User: What is the starting design, and how does it sit on its target?

Expert: It is an 89-residue helical minibinder against a glutathione-dependent formaldehyde-activating enzyme from Pseudomonadota. Every structure and binding outcome here is computed, not measured.

User: Here are the sequences.

Target: MSHSGNCLCGGVRYVLRGELGPITLCHCSQCRKAQGGAAAAVSPVCTAEFEITQGRDLLRAWESSPGKERVFCGRCGSPLYSRRVAETDFPRLRIGSLDAPVGPRPMSSSAARPTGT

Starting binder: SDFDAIRKILRRFKETLRKFERGEAAAEYVALFTFYITKRFERLGIYPELFRRMLREAVEAAGRSARELIRLAKEFIRAAEEALREFGN

Structure prediction before any mutation:
Amino acid sequence: MSHSGNCLCGGVRYVLRGELGPITLCHCSQCRKAQGGAAAAVSPVCTAEFEITQGRDLLRAWESSPGKERVFCGRCGSPLYSRRVAETDFPRLRIGSLDAPVGPRPMSSSAARPTGT
Amino acid sequence: SDFDAIRKILRRFKETLRKFERGEAAAEYVALFTFYITKRFERLGIYPELFRRMLREAVEAAGRSARELIRLAKEFIRAAEEALREFGN
Repeated sequence: MSHSGNCLCGGVRYVLRGELGPITLCHCSQCRKAQGGAAAAVSPVCTAEFEITQGRDLLRAWESSPGKERVFCGRCGSPLYSRRVAETDFPRLRIGSLDAPVGPRPMSSSAARPTGT
Repeated sequence: SDFDAIRKILRRFKETLRKFERGEAAAEYVALFTFYITKRFERLGIYPELFRRMLREAVEAAGRSARELIRLAKEFIRAAEEALREFGN
């Protein structure tokens, strides 16, 4: 299965050539402030299956805590994903940036739950 | 190709497993590698029931026992490498 998404202005586009992982709602204060909402809806995605296809030069990264970067469109501010600098294999995609809404997905299992969110 | 993608993910998995053995990675990353590799083999129709079973076992172990997770991850890697040799040439 393949997914695609973009930022609000359309300048940054990506494809995901694989499945979303378990969807997690993160209510921590950083996610609330970064997203402007009550939570961030995120999914791990595998870097080998995730490609920025347009607008890589628009991406900006900001280190919101030691070793964690939040990546967003520098033109429109849309949050796109976060990543850990030391562990780059599973960025956390902001699923609100997908072109199509996703239906219900399994929540992360206890075994698959990311630490430190 | 799908097989090349699996080989790339599997290389990263082996590196992460070594870090996990040293206490330098979280169990969740080991489980995520097994998830994404399983989905690739499912998409290819290659031993999907085997890989689903191994994924379930690894996810269960990730919440309980590092030693068991390491053992299961090594078995998963062996099965994936065998499948790549059989189908991925």

Which residues meet?

Expert: The binder's second helix supplies most contacts. Its Leu32, Phe33 and Tyr36 gather around the target's Phe90, while Tyr29, Phe35 and Lys39 rest on the target's Glu87, Gly21 and Glu19, respectively. Arg40 and Arg43 form salt bridges with the target's Glu49. From the first helix, Ile9 touches the target's Cys46 and Arg12 pairs with its Asp89. Each round tests binder swaps against the reference, the best design so far.

User: What do Lys19Arg, Leu32Ala and Tyr36Phe do together?

Expert: Predicted binding is essentially unchanged, so the start remains the reference. Ala32 keeps the target's Phe90 but loses Pro44. Phe36 gives up tyrosine's hydrogen bonds to the target backbone at Gly21 and Pro44 and picks up Leu20. Position 19 stays peripheral. Opposing effects could be cancelling.

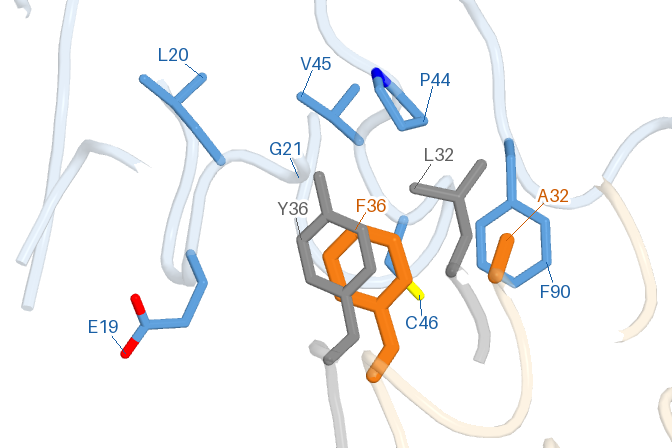
Tyr36Phe and Leu32Ala near the target's Gly21, Pro44 and Phe90, with old side chains gray, new ones orange and target residues blue. The close-ups each come from a single predicted structure, whose polar contacts are dashed; a bond that most other predictions lack is treated as absent in the text.

User: What about Leu32Ser, Lys39Tyr and Ala62Phe?

Expert: Predicted affinity falls sharply, and no reliable pose emerges. Serine puts a small polar group where leucine met the target's Pro44 and Phe90, and tyrosine removes a positive charge beside its Glu19. Position 62 had no stable contact. No single swap can be blamed.

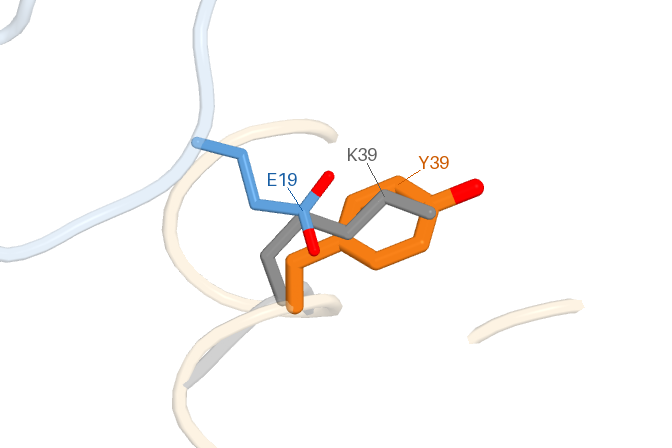
Lys39Tyr beside the target's Glu19, with the variant overlaid on the earlier pose.

User: And Leu32Trp, Tyr36Leu and Arg40His?

Expert: This variant is far inferior by the score, and its placement is uncertain. Tryptophan may crowd the target's Pro44 and Phe90, leucine removes a central ring, and histidine is unlikely to preserve the salt bridge to the target's Glu49.

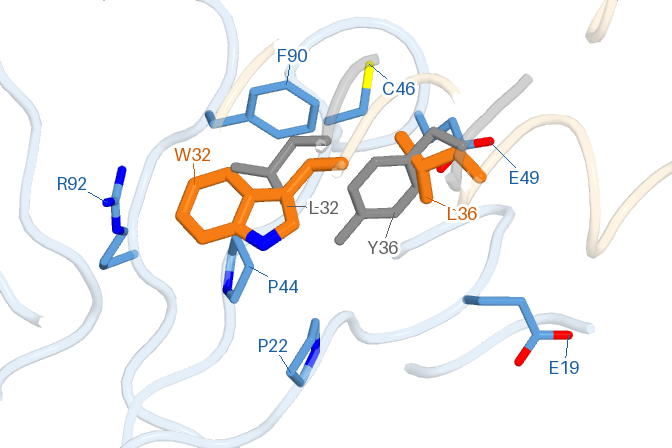
Tyr36Leu and Leu32Trp near the target's Pro44, Cys46 and Phe90.

User: How does Ile9Val fare?

Expert: Predicted binding holds steady. Valine touches the target's Cys46 as isoleucine does, so the extra carbon seems dispensable.

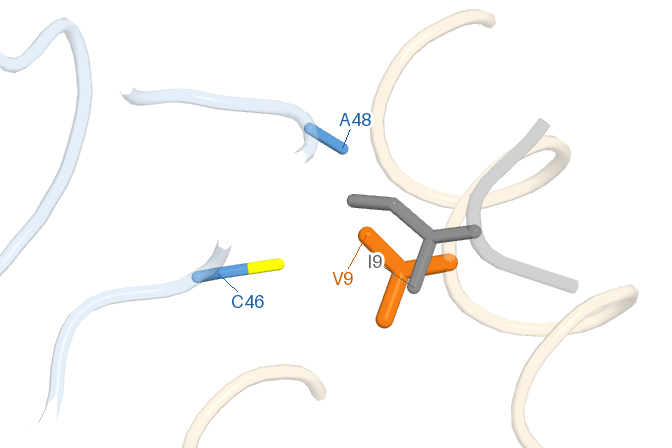
Ile9Val near the target's Cys46 and Ala48.

User: What about Lys8Leu?

Expert: Predicted affinity stays about level. Leucine settles against the target's Ala48, which lysine only grazes, but this small nonpolar contact brings no evident benefit.

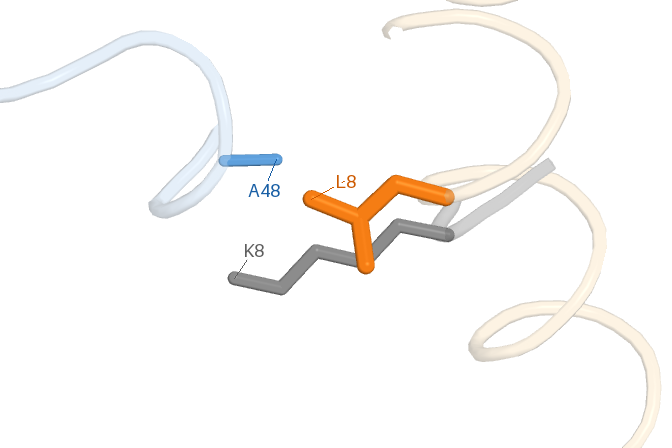
Lys8Leu beside the target's Ala48.

User: And Tyr36Phe alone?

Expert: Predicted affinity rises, making this the reference. The ring loses its hydrogen bonds to the target backbone but keeps Gly21, Val45, Cys46 and Phe90 and adds Leu20. The binder's Phe35 also reaches the target's Pro22. The site seems to prefer nonpolar packing to a hydroxyl, and the two accompanying swaps probably masked that in the first round.

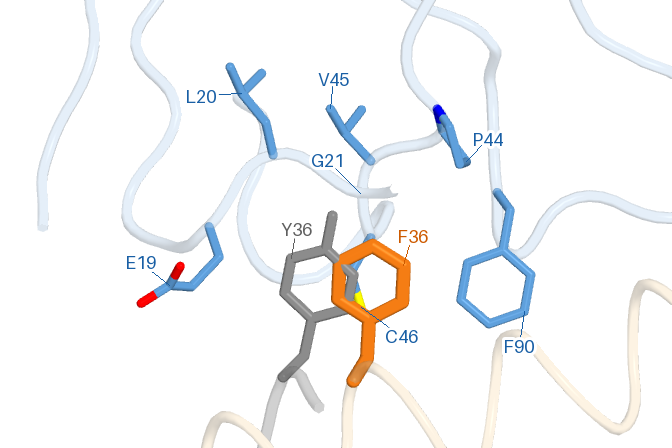
Tyr36Phe among the target's Leu20, Gly21, Val45, Cys46 and Phe90.

User: What does Tyr29Phe do?

Expert: It is predicted to diminish binding. Both rings lie against the target's Glu87, so the contacts don't explain the drop.

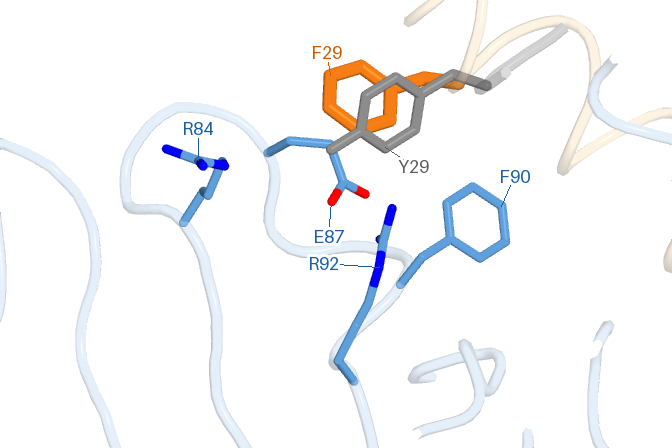
Tyr29Phe near the target's Glu87, Phe90 and Arg92.

User: How about Arg12Ala?

Expert: Predicted binding is greatly reduced. Arginine forms a salt bridge with the target's Asp89, which alanine scarcely reaches, and the binder's Arg40 also loses its packing against the target's Glu49. The charge pair at Asp89 looks like an anchor.

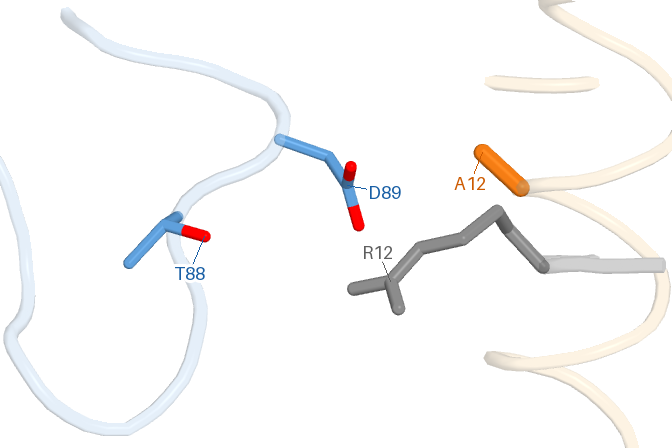
Arg12Ala beside the target's Thr88 and Asp89.

User: And Thr34Ile?

Expert: Predicted binding is about the same. Although position 34 lies on the main contact helix, neither side chain steadily touches the target.

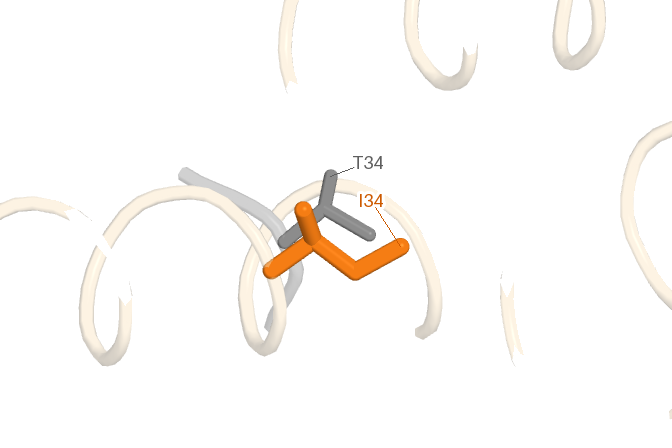
Thr34Ile, with no target residue near enough to show.

User: What comes of Glu24Tyr, Tyr29His and Ala62Gly?

Expert: Predicted affinity falls. Histidine keeps tyrosine's contact with the target's Glu87, and the other two positions stay off the interface. Glycine could destabilize the binder's third helix, but the contacts single out no cause.

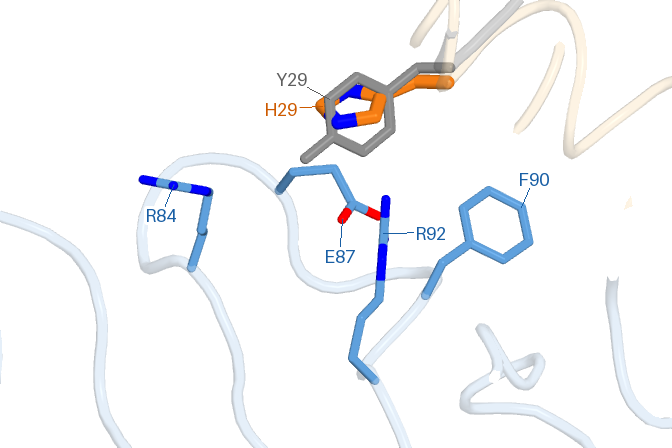
Tyr29His near the target's Glu87, Phe90 and Arg92.

User: And Glu24Gly, Ala31Asp and Leu32Asn?

Expert: The set is inferior by the score. Asn32 retains the target's Phe90 but loses Pro44, while positions 24 and 31 make no lasting contact. The binder's Arg43 gains a salt bridge to the target's Glu19. A polar amide may suit leucine's nonpolar patch poorly, though its effect isn't isolated.

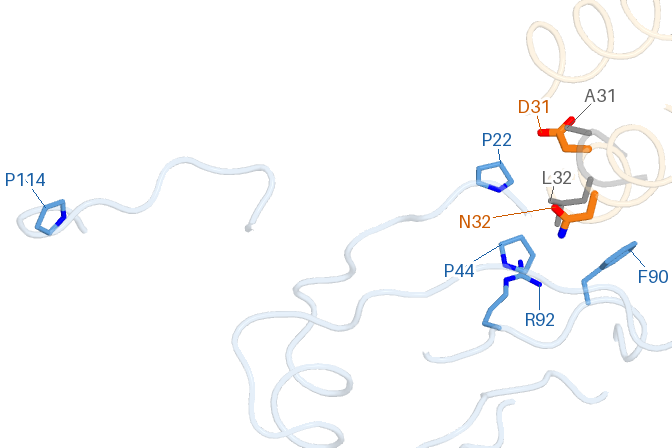
Leu32Asn and Ala31Asp near the target's Pro22, Pro44 and Phe90.

User: What happens with Phe35Val?

Expert: Predicted binding is reduced. Phenylalanine covers the target's Gly21 and Pro22, whereas valine just brushes Pro22. Glycine leaves its backbone exposed, and a flat ring probably covers that surface better than a short branch.

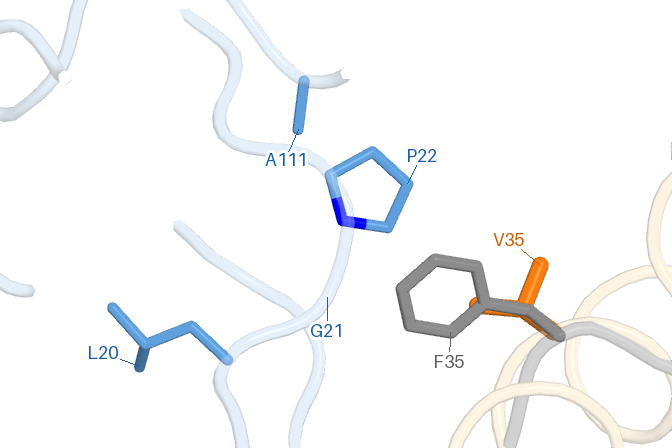
Phe35Val by the target's Leu20, Gly21 and Pro22.

User: What about Ile9Lys?

Expert: It is predicted to boost binding and becomes the reference. Lysine keeps the contact with the target's Cys46 and adds a salt bridge to Glu49, the likely source of the gain. Nearby contacts shift too: the binder's Phe36 trades the target's Val45 for Glu19, and Arg40 loses its packing against the target's Glu49.

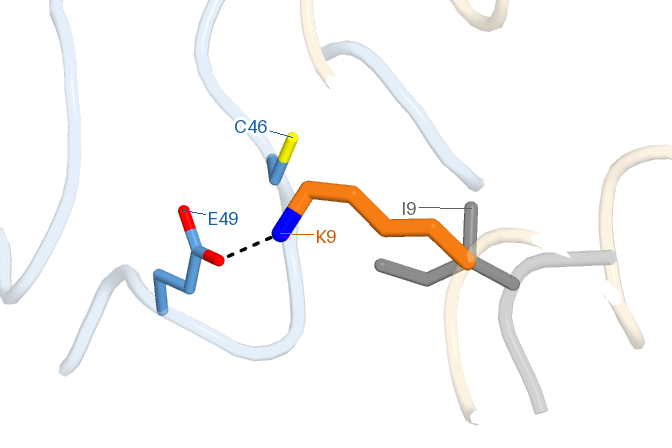
Ile9Lys beside the target's Cys46 and Glu49.

User: How does Tyr29Phe fare on this reference?

Expert: Predicted affinity falls steeply, leaving no trustworthy pose. Tyrosine rested on the target's Glu87. A ring stripped of its hydroxyl may suit that charged neighborhood poorly, but the size of the loss is unexplained.

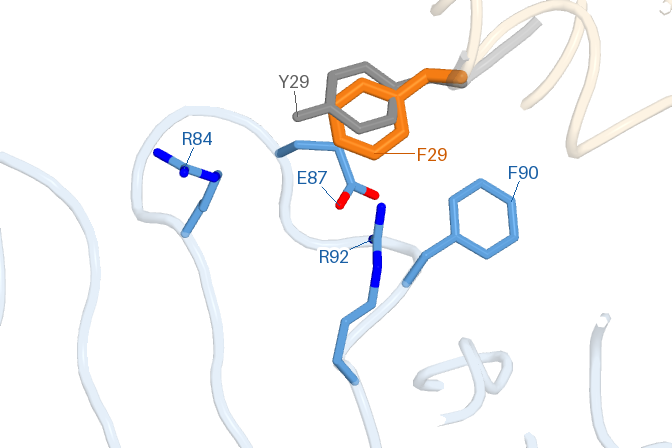
Tyr29Phe near the target's Glu87 and Arg92, with the variant superimposed on the earlier pose.

User: And Lys8Tyr, Glu28Tyr and Phe35Tyr together?

Expert: Predicted binding is improved, and all three enter the reference. Tyr8 sits on the target's Ala48, as lysine did by this stage. Tyr28 gives up glutamate's salt bridge to the target's Arg92, while the binder's Tyr29 gains a hydrogen bond to that arginine and contact with Phe90. Tyr35 adds a hydrogen bond to the target's Leu20 backbone. This round can't apportion the credit.

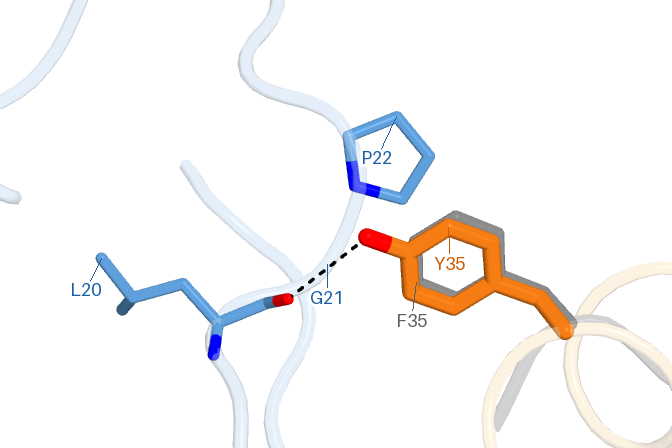
Phe35Tyr by the target's Leu20, Gly21 and Pro22.

User: What does Lys39Ala do?

Expert: Predicted binding is effectively unchanged, so lysine stays. Alanine still touches the target's Glu19, and the binder's Arg40 forms a salt bridge there, perhaps compensating. Tyr35 loses its hydrogen bond to the target backbone at no apparent cost.

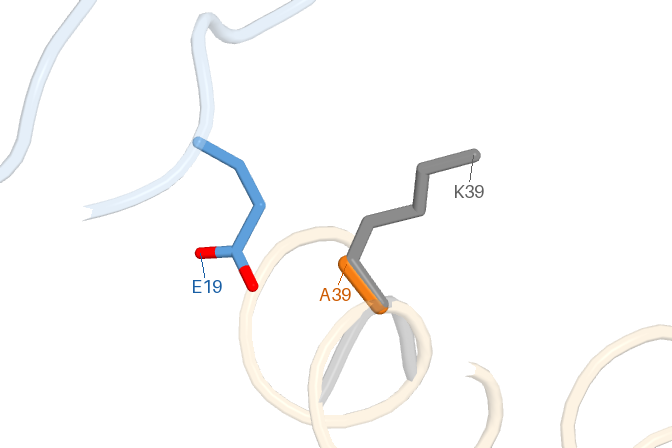
Lys39Ala beside the target's Glu19, with the old binder overlaid on the new pose.

User: And Lys9Ala?

Expert: Predicted affinity drops. The salt bridge to the target's Glu49 disappears, and the binder's Phe36 loses touch with the target's Glu19. Together with the valine and lysine results, this suggests position 9 benefits from reach and positive charge.

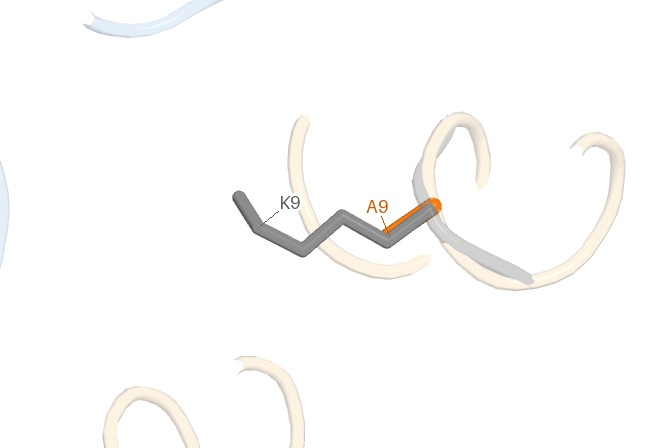
Lys9Ala, with the old binder placed on the new pose and no target residue close enough to show.

User: What about Tyr35Phe?

Expert: The two are comparable by the score, and tyrosine stays. Phenylalanine covers the target's Gly21 and Pro22 without the hydrogen bond to Leu20. The ring appears to be what matters, so the three-tyrosine gain probably came from position 8, position 28 or both.

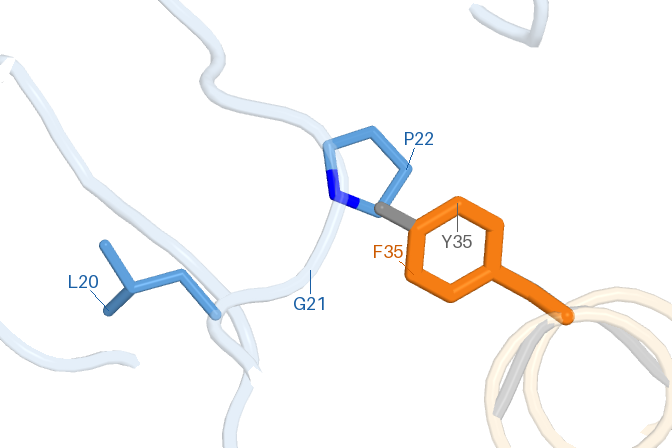
Tyr35Phe near the target's Leu20, Gly21 and Pro22, with the old binder overlaid on the new pose.

User: And Tyr29Ala?

Expert: Predicted affinity rises, giving a new reference. Alanine loses the hydrogen bond to the target's Arg92 and only skims Glu87 and Phe90, but the binder's Tyr28 now packs against and hydrogen-bonds to that Glu87. Removing the ring may make room for its neighbor. The phenylalanine and histidine variants kept a ring at 29 and lacked Tyr28, which could account for the contrast.

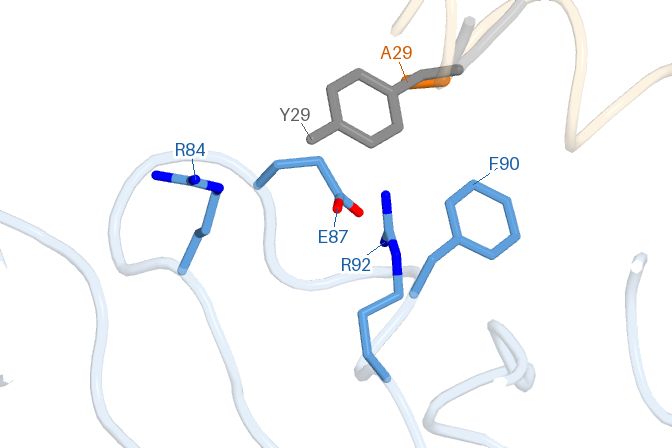
Tyr29Ala near the target's Glu87, Phe90 and Arg92.

User: Which design is best overall?

Expert: This last reference, which carries Lys8Tyr, Ile9Lys, Glu28Tyr, Tyr29Ala, Phe35Tyr and Tyr36Phe. It is far superior to the start by the score, with a confidently modelled interface.

Final binder: SDFDAIRYKLRRFKETLRKFERGEAAAYAVALFTYFITKRFERLGIYPELFRRMLREAVEAAGRSARELIRLAKEFIRAAEEALREFGN

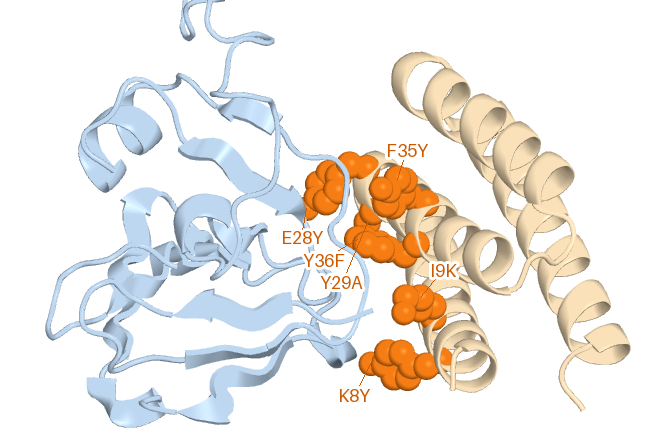
The final complex, with the target pale blue, the binder pale orange and side chains changed from the start as orange spheres.

User: So what does this target want from a binder?

Expert: The predictions favor a nonpolar center bordered by positive charges. In the center, binder Phe36 contacts the target from Leu20 and Gly21 across to Cys46 and Phe90, supported by Leu32 and the untested Phe33. Position 35 needs an aromatic ring, either Phe or Tyr, over the target's Gly21 and Pro22.

At the border, they favor Arg12 against the target's Asp89 and Lys9 against its Glu49. The binder's Arg40 and Arg43 add salt bridges, though neither is tested alone, and Lys39 seems optional. Near the target's Glu87, the favored pairing is Tyr28 with a small residue at 29.

They argue against alanine at binder positions 9 or 12, valine at 35, a hydroxyl on the ring at 36, and phenylalanine at 29. Polar or very bulky residues at 32 also look risky, although that evidence comes only from combined swaps.